# A nanobody against the RelE toxin

The target is the bacterial addiction module toxin RelE: MKKIVILPSFERSIRRFTSTEKDRLIITLEKFNDFLVTGRISSGLGFKKIRHDIYEFRIDIRLRVIVKDEDDALYMVLAGTHEDIKRYLKDFS

The starting binder is a nanobody: QVQLQESGGGLVQPGGSLRLSCAASGTDSILPFPGWYRQAPGKERELVASITRRGSRFYAESVEGRFTISRDNVKNTLYLQMNSLKPEDTAMYYCRDWSDDSWGQGTQVTVSS

Backbone model:
């Protein structure tokens, strides 16, 4: 099982979360960890591939987490809205 | 009112180890997502490691494989085992729950030859 690593971009992205959003994120992180350990996906996680080596899963209807799958680890890149994710993924010109 | 007290910091050589402790008082409640944070001079405070109530562990890239977060629910205490310490780990270390905006005094870790 690959290890999970939190990037600084992820930590920064969740600083603005309300306490309710943080609570939902904690539940989602536990669901994601359970999925990695057991291979069974829980309802509502919405884990899917969005690019080569890039996946997302849902916190709720509005918020998602972006994960990058690398050789030895899963990197948690950021959490945010669809717009936040689009902005991040376009990279910086 | 919950109060968190950090301890266990000190001066160590590169490659050394330290174990930090964070004692919670003023409540029996288990914090939902406590973690360790650090702040080096001139830098922002950053997340180092976090652990959920159920024991899922999360680490910053810079410490993964070297640091281990754990909790003892009987003692209501959070720990950070720091191995293979490097000069860049030098910082004031704090414990805090994700939902809490307050910070304690912290405990200084200095890694220097």

Residues are numbered sequentially along each chain, not by an antibody scheme. All structures and binding outcomes here are computed predictions, with nothing measured experimentally.

The binder lies across helices and strands of RelE. Its Phe33, Leu47, Phe58 and Trp98 cover a hydrophobic patch that includes target Ile4, Ile6, Ile14, Leu25, Ile26 and Leu29. In CDR2, Thr52, Arg54 and Ser56 meet the target's polar Glu30, Asp34 and Asn33, while Tyr59 pairs backbone to backbone with target Ile6. Framework residues Glu44 and Glu64 form salt bridges to target Arg15 and Lys3.

Each mutant is made from the running best, initially this design, and compared with it.

## Along the target's helix

Problem: Binder Ser99, in CDR3, has no lasting contact with RelE. Does predicted binding rise after Ser99 to Arg?

Solution: No, it stays about flat, and Ser99 remains. The arginine forms a salt bridge with target Asp23, but competition from water may leave such a pair little net value.

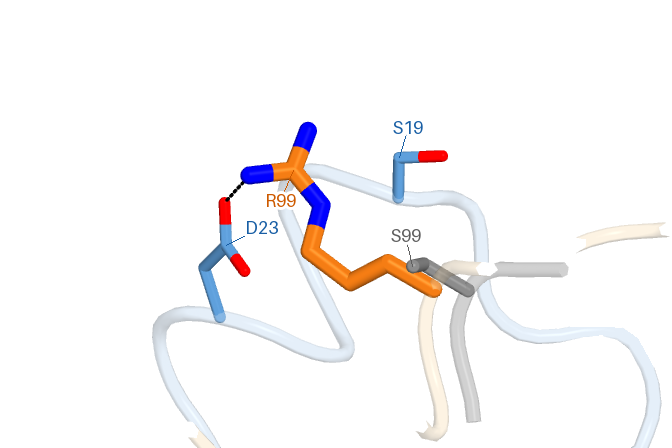
Ser99 to Arg near target Ser19 and Asp23, with the old side chain gray, the new one orange and target residues blue. Here and below, any dashes link polar atoms that lie close in one sampled model; a bond that most other predictions lack is treated as absent in the text.

Problem: Binder Thr52, in CDR2, rests against target Glu30 and hydrogen bonds to it. Would Thr52 to His likely compromise the binder's hold?

Solution: Yes, the predicted hold weakens greatly. The mutant has no reliable pose, perhaps because the ring needs more room than threonine.

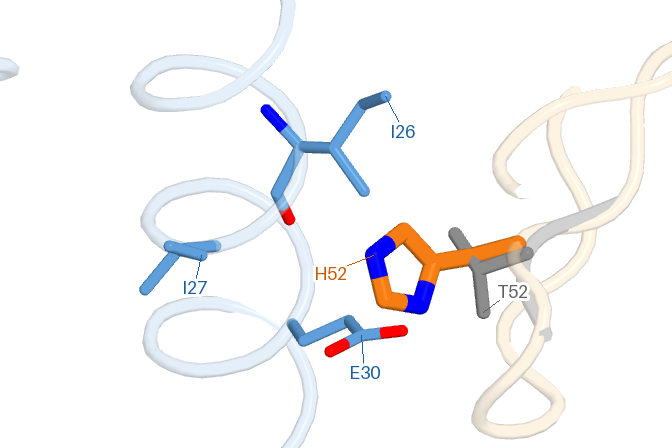
Thr52 to His, overlaid on the earlier pose, with target Ile26, Ile27 and Glu30.

Problem: Arginine could pair with the same target Glu30. How does predicted affinity change with binder Thr52 to Arg?

Solution: It falls steeply, and the binder's placement becomes uncertain. A complementary charge apparently cannot compensate for so long a side chain.

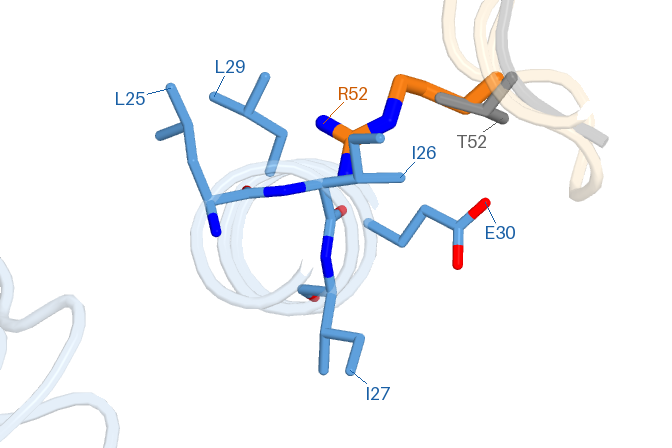
Thr52 to Arg, overlaid on the earlier pose, with target Ile26, Leu29 and Glu30.

Problem: Asparagine, like threonine, could donate a hydrogen bond to target Glu30. Does predicted binding rise after binder Thr52 to Asn?

Solution: No, it drops sharply, with no dependable pose. Even this modest change in size and shape seems to matter.

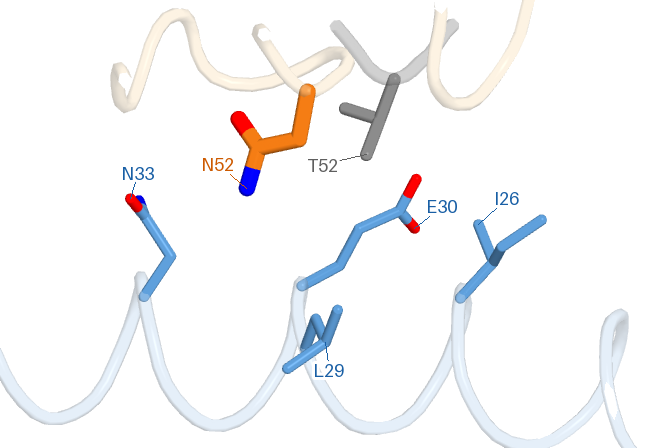
Thr52 to Asn beside target Ile26, Leu29, Glu30 and Asn33.

Problem: Would binder Thr52 to Glu, replacing the hydroxyl that bonds to target Glu30, likely compromise the hold?

Solution: Yes, severely in the prediction, and again the pose is unresolved. Charge repulsion may contribute, but all four replacements are larger than threonine, suggesting a shared problem of fit. Thr52 stays.

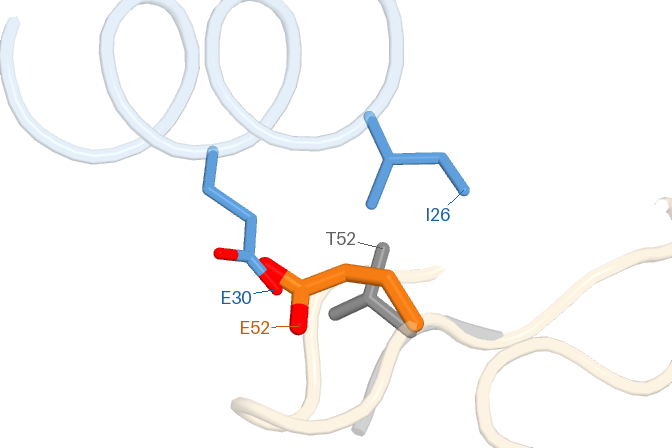
Thr52 to Glu, overlaid on the earlier pose, with target Ile26 and Glu30.

## Where helix meets strand

Problem: Binder Ser56, in CDR2, touches and hydrogen bonds to target Asn33. What does Ser56 to Asp do to predicted affinity?

Solution: It falls, and the mutation is dropped. No trustworthy pose emerges, but a carboxylate may be unwelcome so near target Glu30.

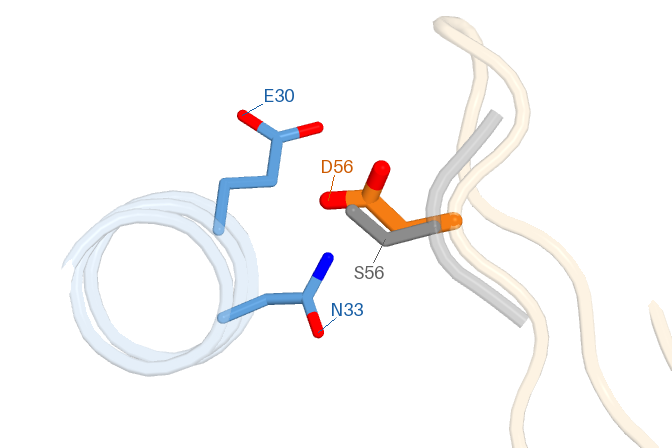
Ser56 to Asp near target Glu30 and Asn33.

Problem: Binder Ser56 to Leu removes the hydroxyl that bonds to target Asn33. Does predicted binding rise?

Solution: Yes, it rises, and this mutant becomes the running best. Leucine still touches Asn33 and also reaches target Ile4 and Leu29. Covering these nonpolar side chains probably outweighs the lost hydrogen bond.

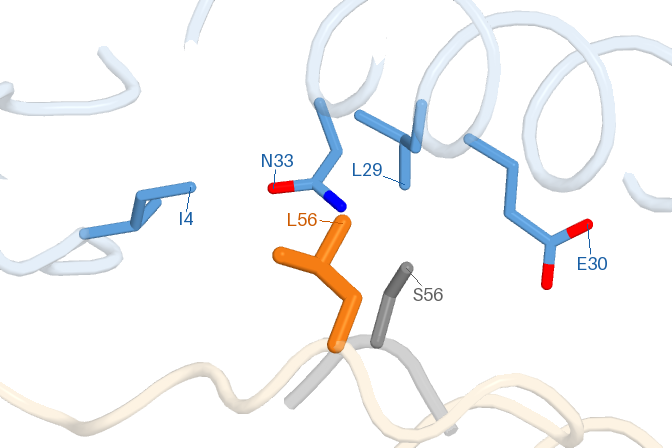
Ser56 to Leu among target Ile4, Leu29, Glu30 and Asn33.

Problem: Binder Leu56 now lies against target Ile4, Leu29 and Asn33. Would Leu56 to Glu likely compromise the hold?

Solution: Yes, the modelled hold becomes much weaker, so Leu56 stays. The pose is uncertain, as with aspartate, suggesting that negative charge suits neither the nonpolar neighbors nor the acidic helix nearby.

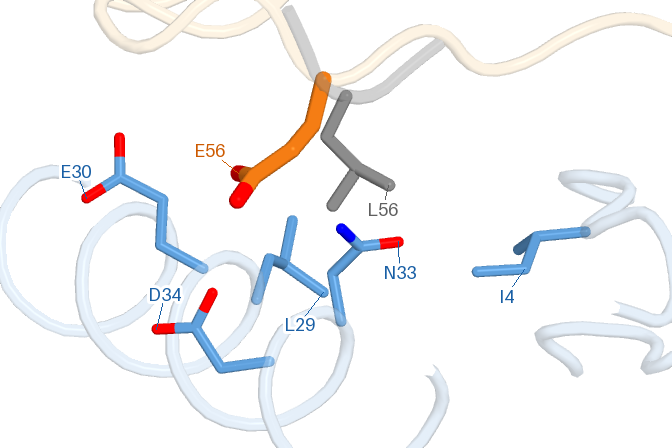
Leu56 to Glu with target Ile4, Leu29, Glu30, Asn33 and Asp34.

Problem: Binder Phe58, in CDR2, covers target Ile4, Ile6 and Leu29. How does predicted affinity respond to Phe58 to Ile?

Solution: It holds about steady, and Phe58 is retained. Isoleucine reaches only Ile6, while binder Glu61 picks up target Leu7. A smaller hydrophobic group seems sufficient here.

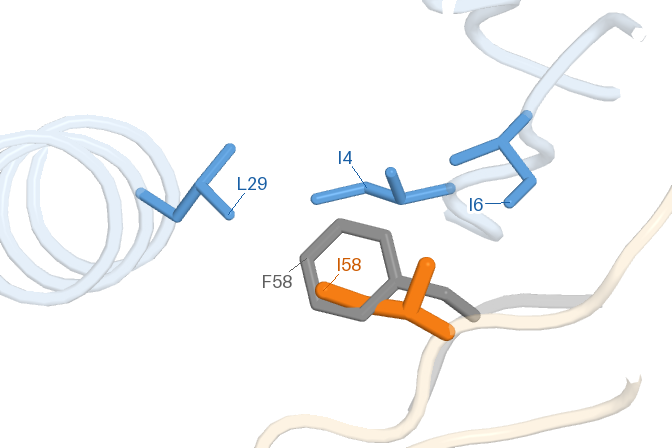
Phe58 to Ile facing target Ile4, Ile6 and Leu29.

Problem: Binder Trp98, in CDR3, nestles against target Ile14, Lys22, Leu25 and Ile26. Does predicted binding rise after Trp98 to Phe?

Solution: Yes, by a large margin, making this the running best. Phenylalanine keeps all four partners. Binder Pro32 now meets target Ile26, and binder Asp101 forms a salt bridge with target Lys22. The smaller ring may let the surrounding loops settle closer.

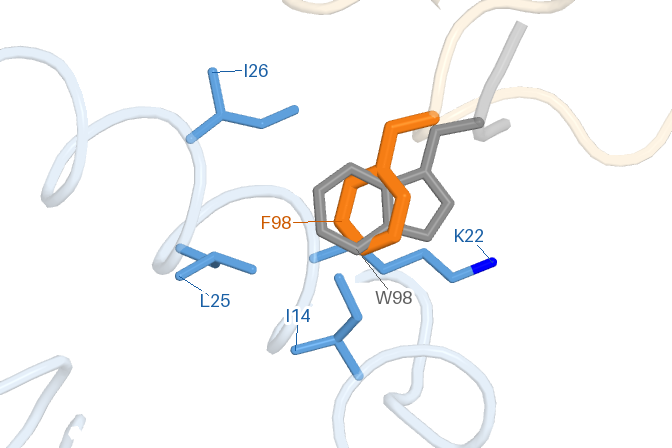
Trp98 to Phe against target Ile14, Lys22, Leu25 and Ile26.

## CDR2 and the rim of the interface

Problem: Binder Arg54 leans on target Glu30, makes a backbone hydrogen bond to it, and forms a salt bridge with target Asp34. Would Arg54 to Gly likely compromise the hold?

Solution: Unlikely; the predicted hold is about the same, and Arg54 stays. Glycine loses the salt bridge, but its backbone bonds to both Glu30 and target Asn33, which may compensate.

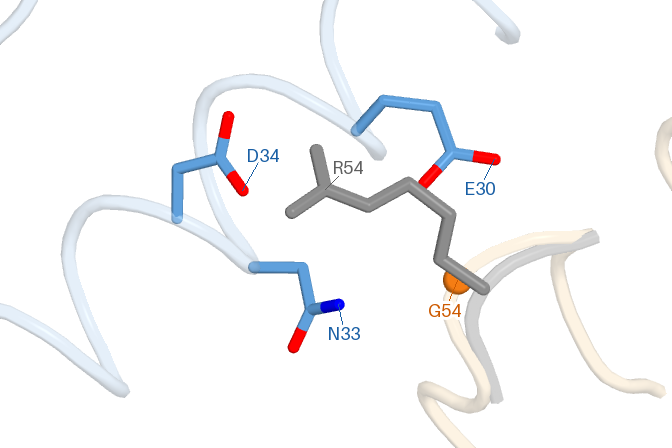
Arg54 to Gly near target Glu30, Asn33 and Asp34.

Problem: In the running best, binder Leu56 contacts target Ile4 and Asn33. What happens to predicted affinity with Leu56 to Arg?

Solution: It falls greatly, and the mutation is discarded. Arginine keeps both partners, hydrogen bonds to Asn33 and reaches target Met1. However, binder Pro32 leaves target Ile26, Phe58 leaves target Leu29, and Arg54 loses its backbone bond to target Glu30. The long, charged side chain probably unseats its neighbors.

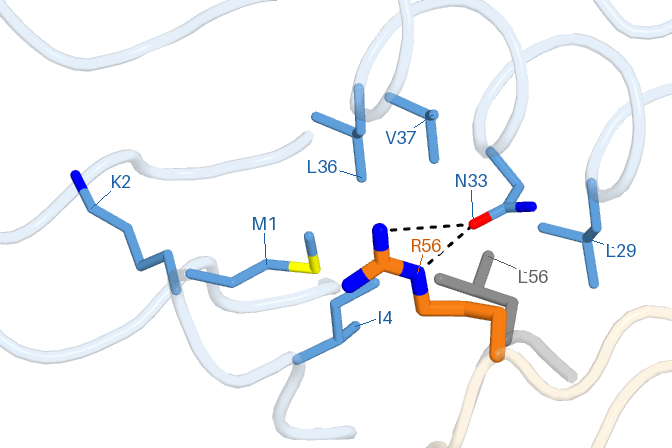
Leu56 to Arg with target residues including Met1, Ile4, Leu29 and Asn33.

Problem: Binder Arg54 engages target Glu30 and Asp34. Does predicted binding rise after Arg54 to Tyr?

Solution: No, it falls far, so Arg54 remains. Tyrosine touches Glu30 but has neither the salt bridge nor the backbone hydrogen bond. Since glycine manages without the salt bridge, the lost backbone bond or the ring's bulk is the likelier cause.

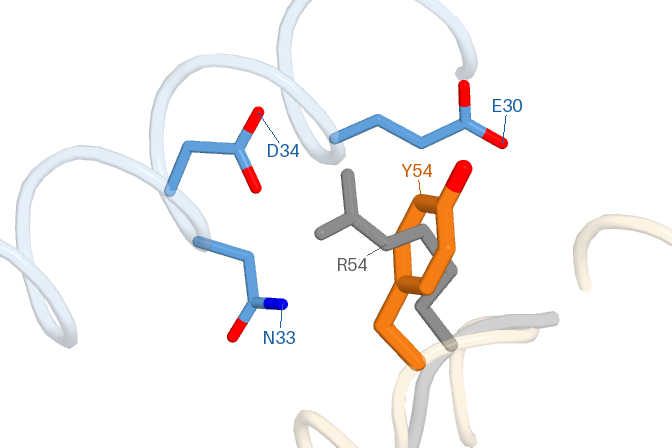
Arg54 to Tyr beside target Glu30, Asn33 and Asp34.

Problem: Binder Arg57, in CDR2, only grazes target Ile4. Would Arg57 to Ala likely compromise the hold?

Solution: Unlikely; the computed hold hardly changes, and the mutation is not kept. Alanine brushes Ile4 just as lightly, so the long side chain appears to add little.

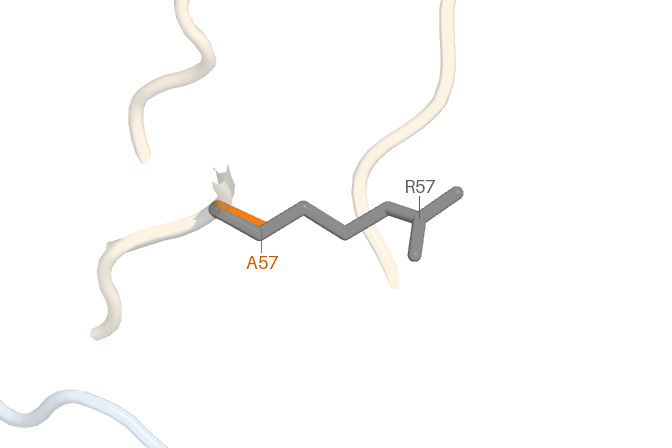
Arg57 to Ala, with no target residue close enough to draw.

Problem: Binder Asp100, in CDR3, makes no persistent target contact. How does Asp100 to Ser affect predicted affinity?

Solution: It stays roughly level, and Asp100 is kept. Serine also stays clear of RelE. Binder Asp101 loses its salt bridge to target Lys22, suggesting that this pair is not the main benefit of Phe98.

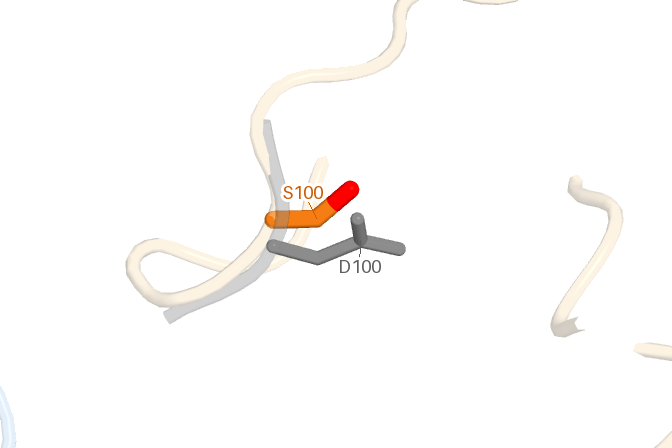
Asp100 to Ser, with no target residue within drawing range.

Problem: Binder Tyr59, in CDR2, pairs its backbone with those of target Ile4 and Ile6. Does predicted binding rise after Tyr59 to Arg?

Solution: No, it is essentially flat, and Tyr59 stays. Arginine preserves the pairing, touches target Lys3 and Val5, and adds a hydrogen bond to Ile4's backbone. Binder Thr52 and Arg54 also gain contacts with target Glu30. These additions bring no clear gain, perhaps because the backbone does most of the work here.

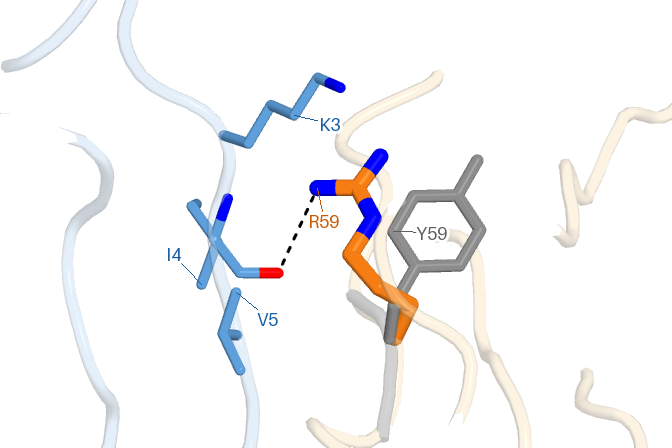
Tyr59 to Arg along target Lys3, Ile4 and Val5.

## Around the hydrophobic patch

Problem: Binder Phe33, in CDR1, spans target Ile26 and Leu29. Would Phe33 to Val likely compromise the hold?

Solution: Yes, the predicted hold weakens, and Phe33 is retained. Valine reaches only Ile26, which binder Pro32 no longer touches. Binder Leu47 trades its packing against target Ile6 and Glu11 for a backbone bond to Glu11, and binder Glu46 approaches that like charge. Losing the ring probably lets the binder shift.

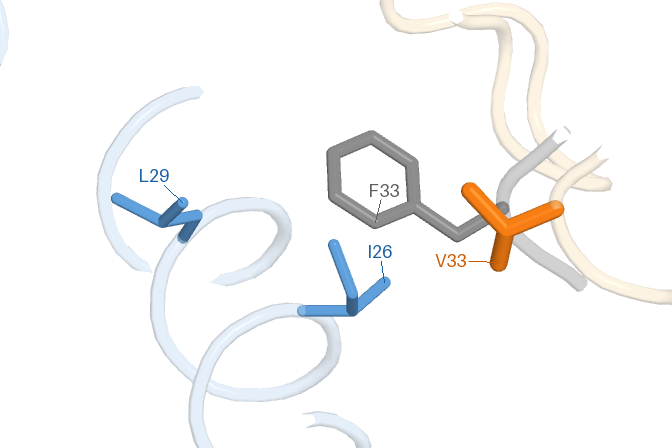
Phe33 to Val facing target Ile26 and Leu29.

Problem: Binder Leu56 sits against target Ile4 and Asn33. What change in predicted affinity follows Leu56 to Pro?

Solution: It drops steeply, so Leu56 stays. Proline touches only Asn33, and binder Arg53 loses its backbone bond to target Glu30, although Phe98 gains one to target Lys22. Proline is nonpolar but probably too short, and its rigid backbone may distort CDR2.

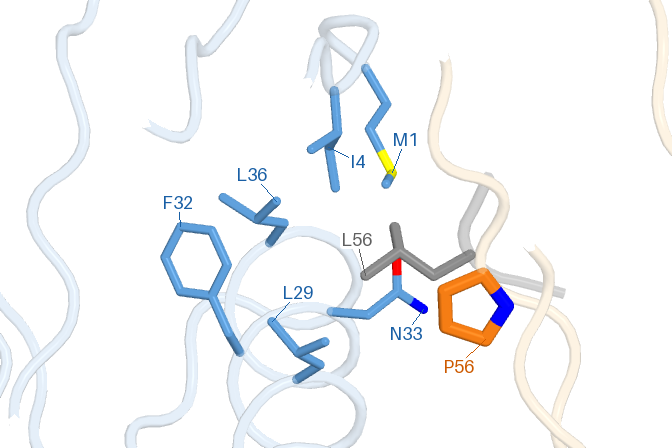
Leu56 to Pro with target residues including Ile4, Leu29 and Asn33.

Problem: Binder Ser50, in CDR2, makes only glancing contact with target Ile6. Does predicted binding rise after Ser50 to Ile?

Solution: No, it falls heavily, and Ser50 remains. Isoleucine finds no stable target contact, while binder Pro32 loses target Ile26 and Arg54 loses its backbone bond to target Glu30. The added bulk may disturb how the binder's own loops sit.

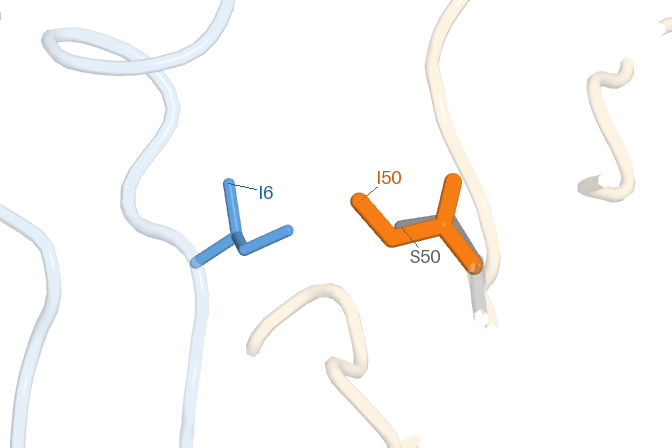
Ser50 to Ile near target Ile6.

## What RelE wants from a binder

The best design carries Ser56 to Leu and Trp98 to Phe. It has a confidently modelled interface and is predicted to bind far better than the start.

Its sequence is: QVQLQESGGGLVQPGGSLRLSCAASGTDSILPFPGWYRQAPGKERELVASITRRGLRFYAESVEGRFTISRDNVKNTLYLQMNSLKPEDTAMYYCRDFSDDSWGQGTQVTVSS

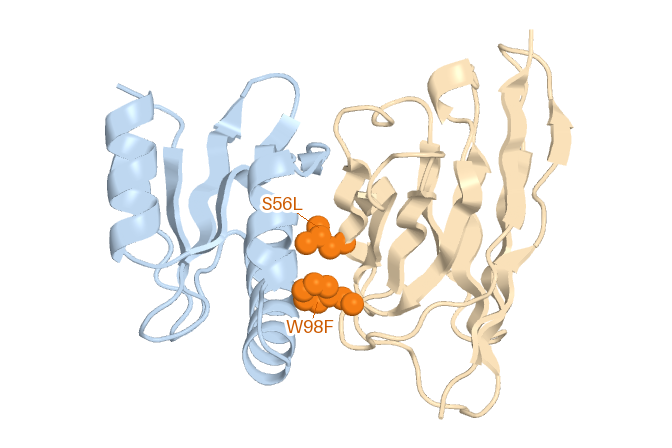
The final complex, with the target pale blue, the binder pale orange and the changed side chains as orange spheres.

The predictions favor well-fitted hydrophobic side chains over RelE's nonpolar patch. That means phenylalanine rather than tryptophan at binder position 98, against target Ile14, Leu25 and Ile26; phenylalanine rather than valine at 33, across target Ile26 and Leu29; and leucine at 56, reaching target Ile4. Position 58 accepts phenylalanine or isoleucine over target Ile6.

They also favor preserving CDR2's backbone hydrogen bonds, from positions 53 and 54 to target Glu30 and from 59 to target Ile4 and Ile6. Binder positions 50 and 52 do best with their small serine and threonine, even though Thr52 has no steady target contact in the final model. The framework salt bridges to target Arg15 and Lys3 persist, but their worth is untested.

The changes to avoid, by these predictions, are extra bulk at binder positions 50 and 52, tyrosine at 54, and charge or proline at 56. Adding or removing salt bridges at the rim makes little predicted difference; fit over the hydrophobic patch appears to matter more.